Fitting a nanobody to a SpoIIAA-like protein

A methionine sits on a helix of this target, a SpoIIAA-like protein from Flavobacteriaceae, offering a flexible, oily side chain right beside an aspartate. Our binder is a nanobody of 116 residues. Every structure here is computed, as is every verdict on binding, and nothing is measured.

Target: MNIIDSPVNSKIIATYTISIGKIYIFDCYVVAEYNEGLHLSFDDYEDVINIIDMHFANRKFGYIANRVNSYSFLLTDAHKYHKALPNLHVYAVVYYSTLARQNVDLENRFFQFNRESFSELSSAIEWVKMAMSKIKETQC

Starting nanobody: EVQLQASGGGLVQAGGSLRLSCAASRSFFPMKLMGWYRQAPGKQRELVASISRKGGEIYPDSVKGRFAISRDNAENTVYLQMNSLKPEDTAVYYCNTNDSSNKRFWGQGTQVTVSS

A model of the two together, with the target as the first chain:
Amino acid sequence: MNIIDSPVNSKIIATYTISIGKIYIFDCYVVAEYNEGLHLSFDDYEDVINIIDMHFANRKFGYIANRVNSYSFLLTDAHKYHKALPNLHVYAVVYYSTLARQNVDLENRFFQFNRESFSELSSAIEWVKMAMSKIKETQC
Amino acid sequence: EVQLQASGGGLVQAGGSLRLSCAASRSFFPMKLMGWYRQAPGKQRELVASISRKGGEIYPDSVKGRFAISRDNAENTVYLQMNSLKPEDTAVYYCNTNDSSNKRFWGQGTQVTVSS
């Protein structure tokens, strides 16, 4: 399910259309929906990182990769994401196929984030909101 | 510490234009991002434009194509050109910057009112 078709559509604070897809800002988390068929490297995320910095600065935030489209990224870039996003508290991935789930399981071997995968967007949102609510200074 | 002062607001008819200025008390070095935010009564503050040290510009879809951010490092000033203004653009506009540690510095706002 795309985030705009979800019950939380009315809670979107801002929407960004960038070269690699769409970024949706919420009060304490971000939803990313990237374009079909991309092969991403860390440099392709420059706009995403800057958008996050403008909205969250030094505040902790949750990140949801809503993979309604199929894309890949360079797994050896994982350390670059850790350096660029020190305030990413929880990382949810929503998959929509068995193959996509297998790809997420492989990715988890490269990341040090608190990262979980979900077969439903609603489950990912609930998990992120719950994890963020445990941080006393969050806006959730 | 940097002090920021936003100016250039006013009353304008829908479809009109305004140019906002944000003067900084010192050089933008070592500032990471410069941004414009707005807040309407009863609403959360929202980003409307940002420009990076490398000159990369970011706009939310609500203003993309209508607003343009620019900076003048010699004048220590950031501008927001607002075209095709709509009544929903009515807000107090603030400028903001952050350093490499993501510490934020806010300016005083300037009122923009767009009449139908």
């Amino acid at each position: 399910m795309n985030i705009i078709d979800s019950p939380v559509n009315s809670k979107i604070i801002a929407t960004y259309t960038i070269s690699i897809g769409k970024i949706y800002i919420f009060d304490c988390y971000v939803v990313a929906e990237y374009n079909e068929g991309l092969h991403l490297s860390f440099d392709d995320y420059e706009d995403v990182i800057n958008i996050i910095d403008m909205h969250f600065a030094n505040r902790k935030f949750g990140y949801i990769a809503n993979r309604v489209n199929s894309y890949s990224f360079l797994l050896t870039d994982a350390h670059k994401y850790h350096k660029a996003l020190p305030n990413l508290h929880v990382y949810a991935v929503v998959y929509y196929s068995t193959l996509a789930r297998q790809n997420v399981d492989l990715e988890n071997r490269f990341f040090q984030f608190n990262r979980e995968s979900f077969s439903e967007l609603s489950s990912a949102i609930e998990w992120v909101k719950m994890a963020m609510s445990k941080i006393k200074e969050t806006q959730c | 510490e940097v002090q920021l002062q936003a100016s250039g607001g006013g009353l304008v008819q829908a479809g009109g234009s305004l140019r906002l200025s944000c003067a900084a008390s010192r050089s933008f070095f070592p500032m990471k991002l410069m941004g414009w935010y707005r807040q309407a009564p009863g609403k959360q503050r929202e980003l409307v434009a940002s420009i990076s040290r490398k000159g990369g510009e970011i706009y939310p879809d609500s203003v993309k194509g209508r607003f343009a951010i620019s900076r003048d490092n010699a004048e220590n000033t950031v501008y927001l050109q607002m075209n095709s203004l709509k009544p929903e653009d009515t807000a107090v506009y603030y400028c903001n910057t952050n350093d490499s540690s993501n510490k934020r510095f806010w300016g005083q706002g300037t009122q923009v009112t767009v009449s139908s």

Numbering runs sequentially along each chain and follows no antibody scheme. The methionine is the target's M54, in a helical stretch with E46, D47, N50, I51, D53 and H55. The target's A57 and N58 follow in a loop, while T15, Y16, T17 and K22 lie in strands.

At the start, the nanobody surrounds M54 with L33, Y37, L47, S50 and R104. Its framework residues P60, D61 and K64 meet the target's strands, and its CDR3 loop reaches N58. Each round mutates the best design so far, called the template, and is judged against it.

Round 1: what happens with I to Y at position 58, in the nanobody's CDR2? Prediction: the variant is a far poorer binder. The isoleucine nestles against the target's Y16, D47, N50 and I51. With tyrosine there is no reliable pose, so there are no new contacts to inspect. The likely reading is that a compact, branched side chain fits a space that a large ring does not. I58 stays.

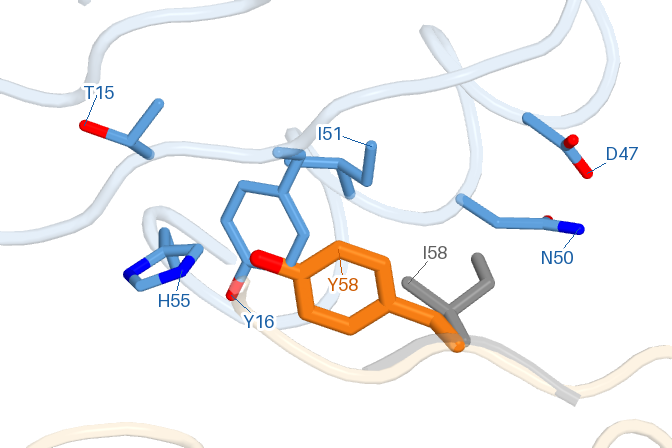
I to Y at position 58, laid onto the template's pose near target T15, Y16, D47, N50, I51 and H55, with the old side chain gray, the new one orange and the target's residues blue. Only one of the repeated predictions is pictured each time, with dashes for its possible hydrogen bonds; the description keeps to bonds found in a majority of the models.

Round 2: how does K to Y at position 32, in CDR1, fare? Prediction: the mutation is neutral. The lysine forms a salt bridge with the target's D53, whereas the tyrosine finds no lasting partner. The backbone hydrogen bond from the nanobody's N102 to the target's N58 also disappears. The salt bridge seems to add little, as often happens when water competes for both charges. The template is unchanged.

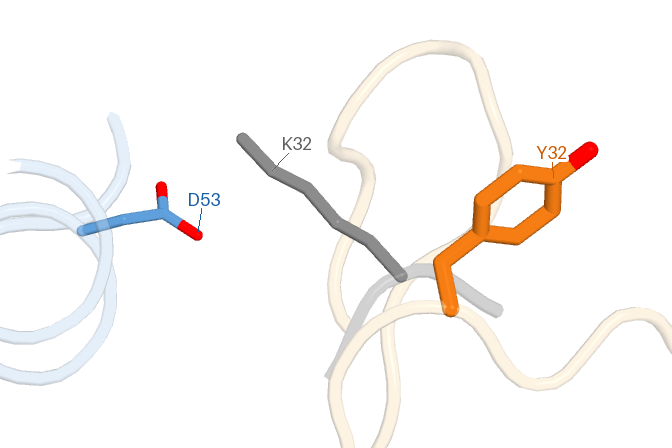
K to Y at position 32, with target D53.

Round 3: what about S to Q at position 101, in CDR3? Prediction: binding is about the same, and the serine stays. S101 hydrogen bonds through its backbone to the target's N58. The longer glutamine makes no consistent contact, and N102 loses its bond to N58 too, which suggests that this edge of the interface bears little load.

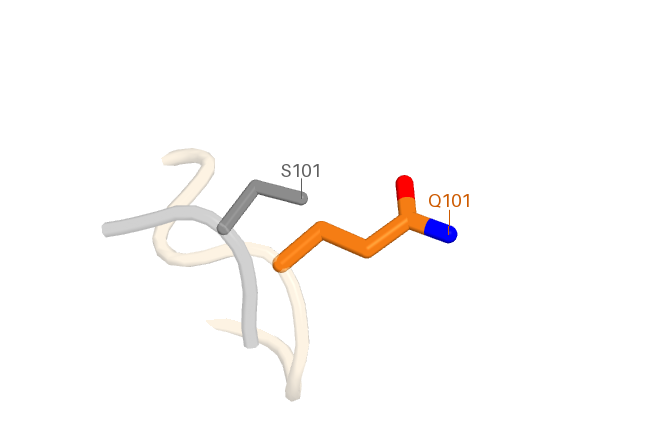
S to Q at position 101, with no target residue near enough to draw.

Round 4: does K to Q at position 103, also in CDR3, matter? Prediction: the variant ranks level with the template and is set aside. Lysine and glutamine both only graze the target's N58, so the removed charge has no direct partner to lose. The salt bridge between the nanobody's K32 and the target's D53 drops out, again at no evident cost.

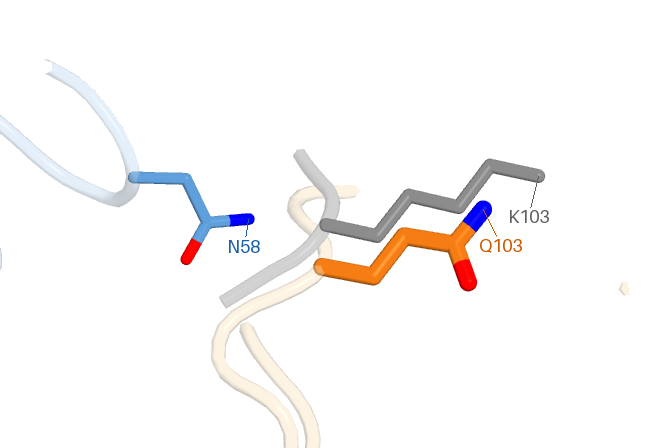
K to Q at position 103, with target N58.

Round 5: what comes of R to N at position 104, further along CDR3? Prediction: binding neither improves nor suffers. The arginine hydrogen bonds to the backbone of the target's D53 and lies against M54 and A57. The much shorter asparagine only brushes A57, while the nanobody's N102 trades its bond with N58 for one to the A57 backbone. Arginine appears dispensable, though it stays in the template.

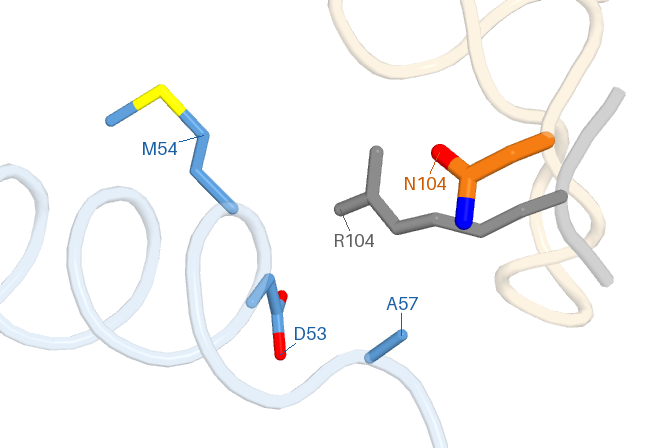
R to N at position 104, with target D53, M54 and A57.

Round 6: how does S to G at position 101 compare? Prediction: this mutation is neutral and is not kept. As with glutamine, positions 101 and 102 lose their backbone bonds to the target's N58. The nanobody's I58 also slips away from the target's N50. With a longer side chain and none at all faring alike, position 101 looks tolerant.

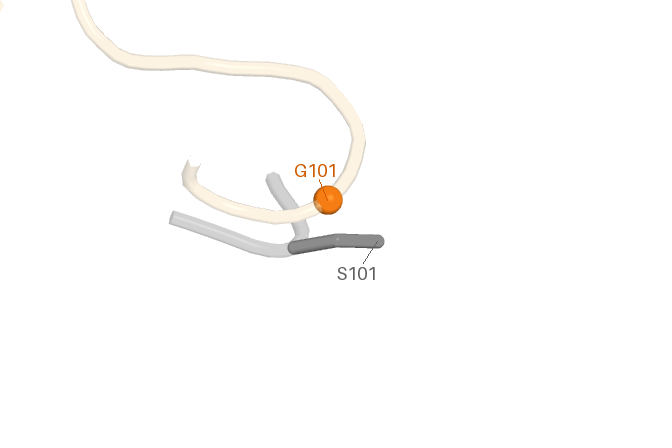
S to G at position 101, with no target residue within drawing range.

Round 7: what is the effect of G to K at position 56, in CDR2? Prediction: the variant is a far better binder. The glycine has no stable contact with the target. Lysine lays its long side chain against the target's D47 and forms a salt bridge with it. The gain probably comes from adding both contact surface and a complementary charge where there was neither. This design becomes the template.

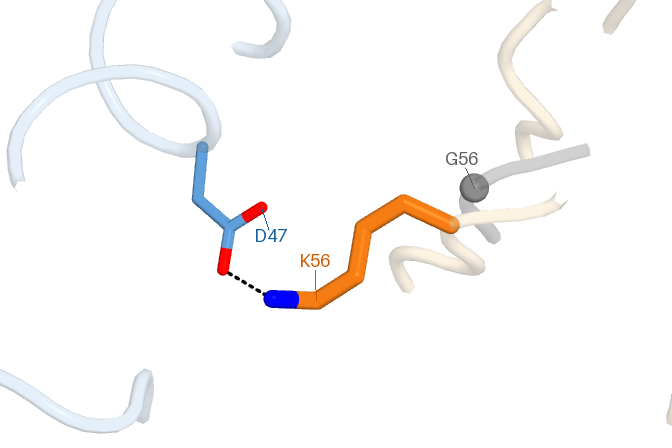
G to K at position 56, with target D47.

Round 8: what follows from R to L at position 104? Prediction: the ranking hardly moves. In this template the arginine hydrogen bonds to the backbone of the target's D53 and M54 and rests against M54 and A57. Leucine has no polar tip and keeps only the contact with A57, so a purely hydrophobic side chain seems tolerated without offering an advantage. The arginine remains.

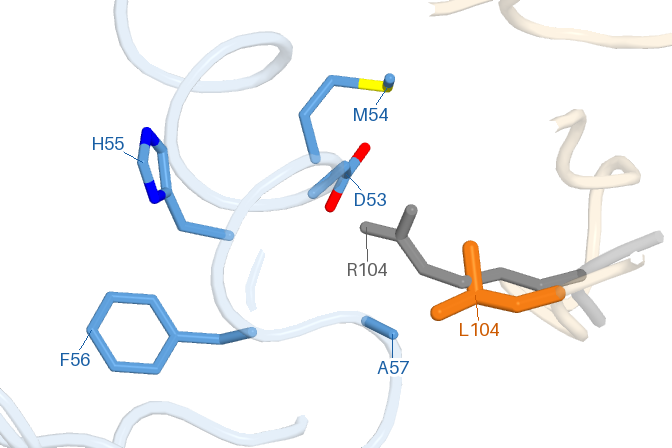
R to L at position 104, with target D53, M54, H55, F56 and A57.

Round 9: and G to Y at position 35, in CDR1? Prediction: the mutation severely impairs binding and is dropped. The glycine just skims the target's M54, and the tyrosine establishes no firm contact in its place. The nanobody's L33 loses its packing with the target's N50 and M54, and Y37 loses its packing with M54, although I58 now touches the methionine. Glycine apparently leaves room for M54 to settle among these side chains, and a bulky ring disrupts that fit.

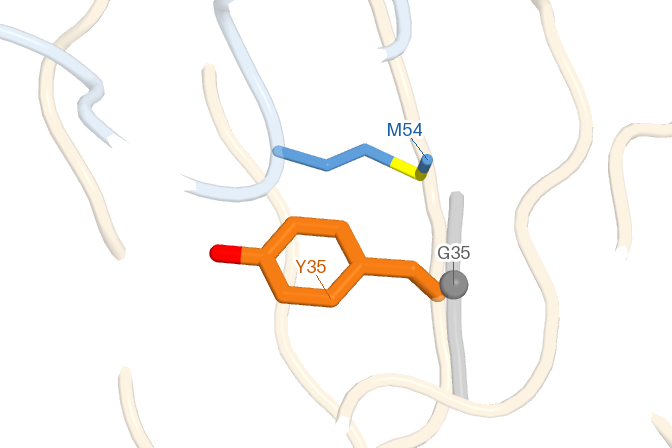
G to Y at position 35, with target M54.

Round 10: what do S to G at position 101 and K to E at position 103 do together? Prediction: the pair is beneficial, and both mutations enter the template. Neither new residue holds a steady contact, so the bond from S101 and the light touch from K103 to the target's N58 are gone. Elsewhere, the nanobody's L33 gains packing with the target's D53, and N98 gains a hydrogen bond to it. The nanobody's K32, L47 and D61 lose their contacts with the target's D53, Y16 and K22, respectively.

These exchanges do not clearly explain the gain. Glycine at 101 is neutral alone, but on an earlier template, and glutamate at 103 is not tested alone, so neither can take the credit.

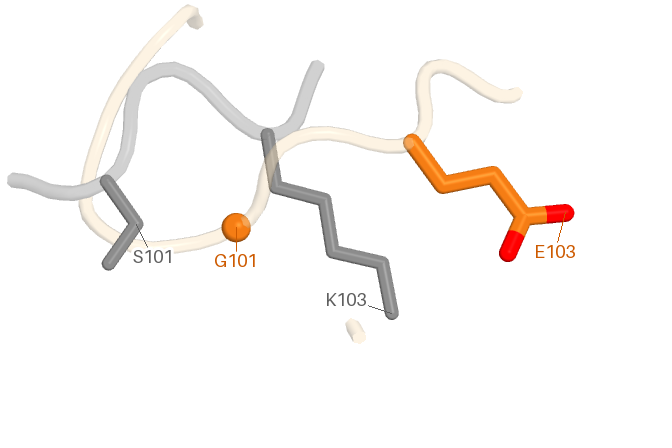
S to G at position 101 and K to E at position 103, with the old binder laid onto the new pose and no target residue close enough to show.

Round 11: how does N to D at position 98, in CDR3, play out? Prediction: binding is essentially unchanged, so the asparagine stays. N98 hydrogen bonds to the side chain and backbone of the target's D53 and sits against D53 and A57. Aspartate gives up those bonds and brings a negative charge close to D53, while touching D53 and M54. The nanobody's L33 loses contact with D53, but K32 regains its salt bridge, which may offset the repulsion.

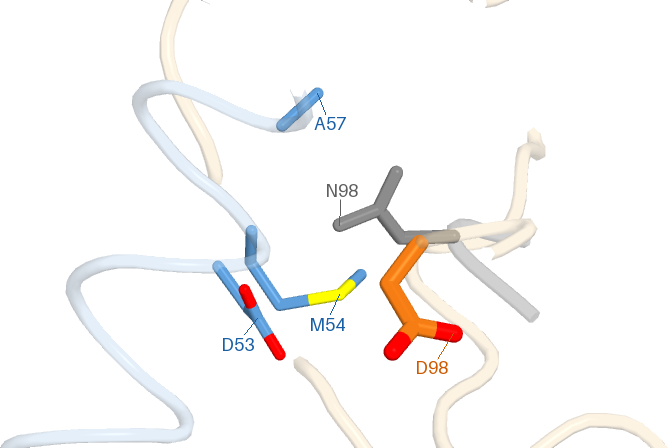
N to D at position 98, with target D53, M54 and A57.

Round 12: what about N to S at the same position, 98? Prediction: another neutral result, and the template stands. The small serine touches the target's D53 and M54 without the hydrogen bonds that asparagine makes. Taken with the aspartate result, this suggests those bonds are not essential.

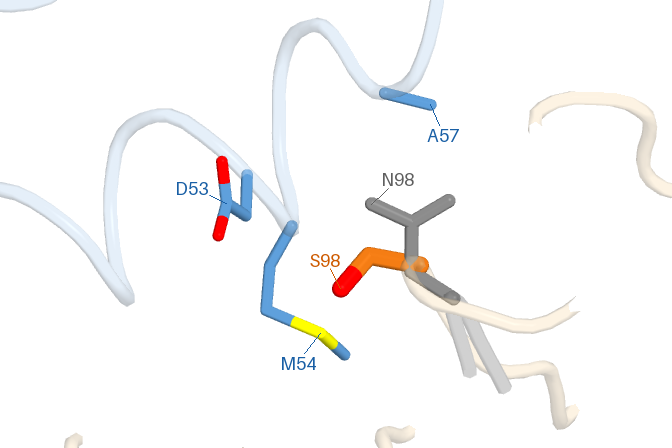
N to S at position 98, with target D53, M54 and A57.

Round 13: where does R to Q at position 104 land? Prediction: the variant ranks higher and becomes the template. The arginine here hydrogen bonds to the backbone of the target's M54. Glutamine keeps that bond and also rests against A57. Around it, the nanobody's K32 recovers its salt bridge with the target's D53, K56 regains packing with D47, and N102 gains a hydrogen bond to D53, while L33 and N98 each lose a contact with D53.

Glutamine may combine the reach that asparagine lacks with the polar tip that leucine lacks, in less space than arginine needs. Those two neutral results come from earlier templates, however, so the comparison is imperfect.

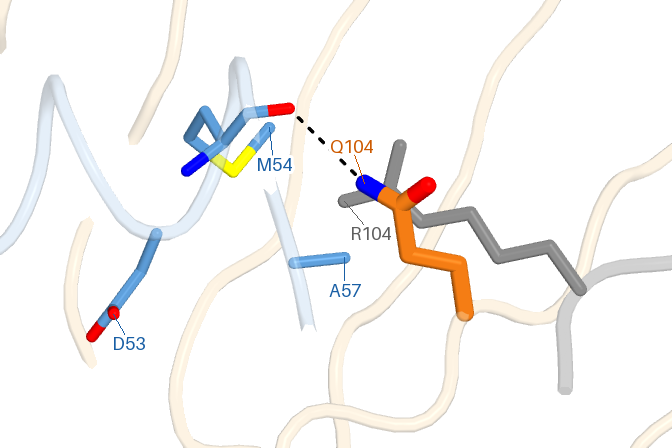
R to Q at position 104, with target D53, M54 and A57.

Round 14: what results from N to L at position 98 with N to S at position 102, both in CDR3? Prediction: the pair is neutral and is not carried forward. Leucine replaces the hydrogen bond from N98 to the target's D53 backbone with packing against D53 and A57. Serine loses the contacts N102 makes with D53, but sits against A57 and N58 and keeps a backbone bond to N58. The nanobody's D61 gains packing with the target's T17, while K56 loses its packing with D47 and Q104 its bond to M54. The gains and losses may simply cancel.

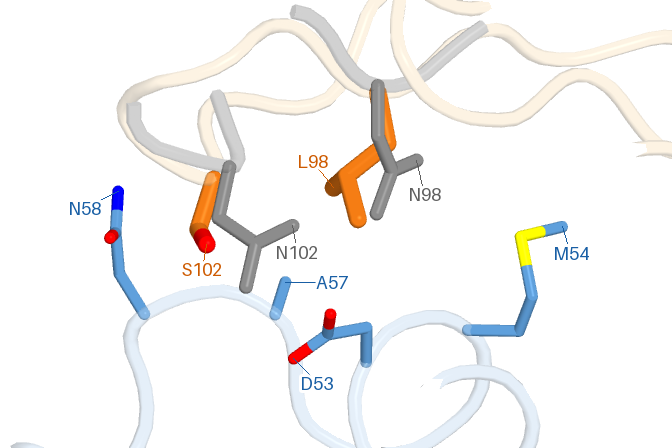
N to L at position 98 and N to S at position 102, with target D53, M54, A57 and N58.

Round 15: what happens with S to D at position 52, in CDR2, plus N to D at position 102? Prediction: the variant ranks far lower, and neither mutation is kept. The nanobody's S52 lies lightly against the target's E46 and N50, and aspartate there puts a negative charge next to E46. D102 keeps the backbone bond to the target's N58 but loses the asparagine's contacts with D53 and A57. The nanobody's N98 and G101 also lose their bonds to the target's D53 and N58, respectively, although D61 gains packing with T17. Repulsion from the acidic helix is a plausible cause, but the blame cannot be pinned on either mutation alone.

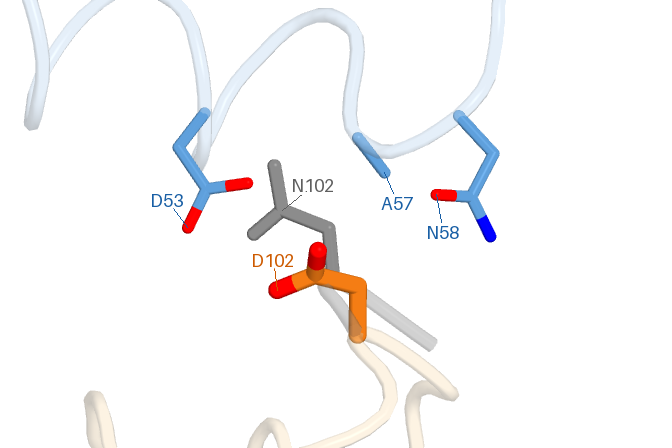
N to D at position 102, with target D53, A57 and N58.

The best design overall is the one from round 13, a far better predicted binder than the start, with a confidently modelled interface. It carries G to K at position 56, S to G at position 101, K to E at position 103 and R to Q at position 104.

Final nanobody: EVQLQASGGGLVQAGGSLRLSCAASRSFFPMKLMGWYRQAPGKQRELVASISRKGKEIYPDSVKGRFAISRDNAENTVYLQMNSLKPEDTAVYYCNTNDSGNEQFWGQGTQVTVSS

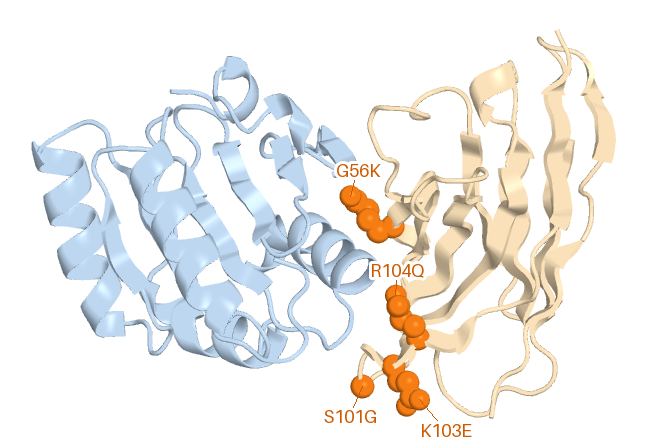
The final complex, with the target pale blue, the nanobody pale orange and the side chains that differ from the start as orange spheres.

The predictions favor a binder that cradles the target's M54 with L33, Y37, L47 and S50, leaving glycine at position 35 to make room. They favor a compact hydrophobic residue such as isoleucine at position 58, facing the target's Y16, D47 and I51, and a long, positive side chain at position 56 to pair with D47. The framework's P60, D61 and K64 stay against the target's T15 to T17 strand, though no mutation tests their importance.

In CDR3, the predictions favor glutamine at position 104, reaching the target's M54 backbone and A57, alongside the pair G101 and E103. Positions 32, 98 and 101 tolerate varied side chains, and individual bonds to the target's D53 and N58 seem expendable. The things to avoid are tyrosine, and probably similar bulk, at positions 35 and 58, and aspartates placed together at positions 52 and 102, facing the target's acidic helix.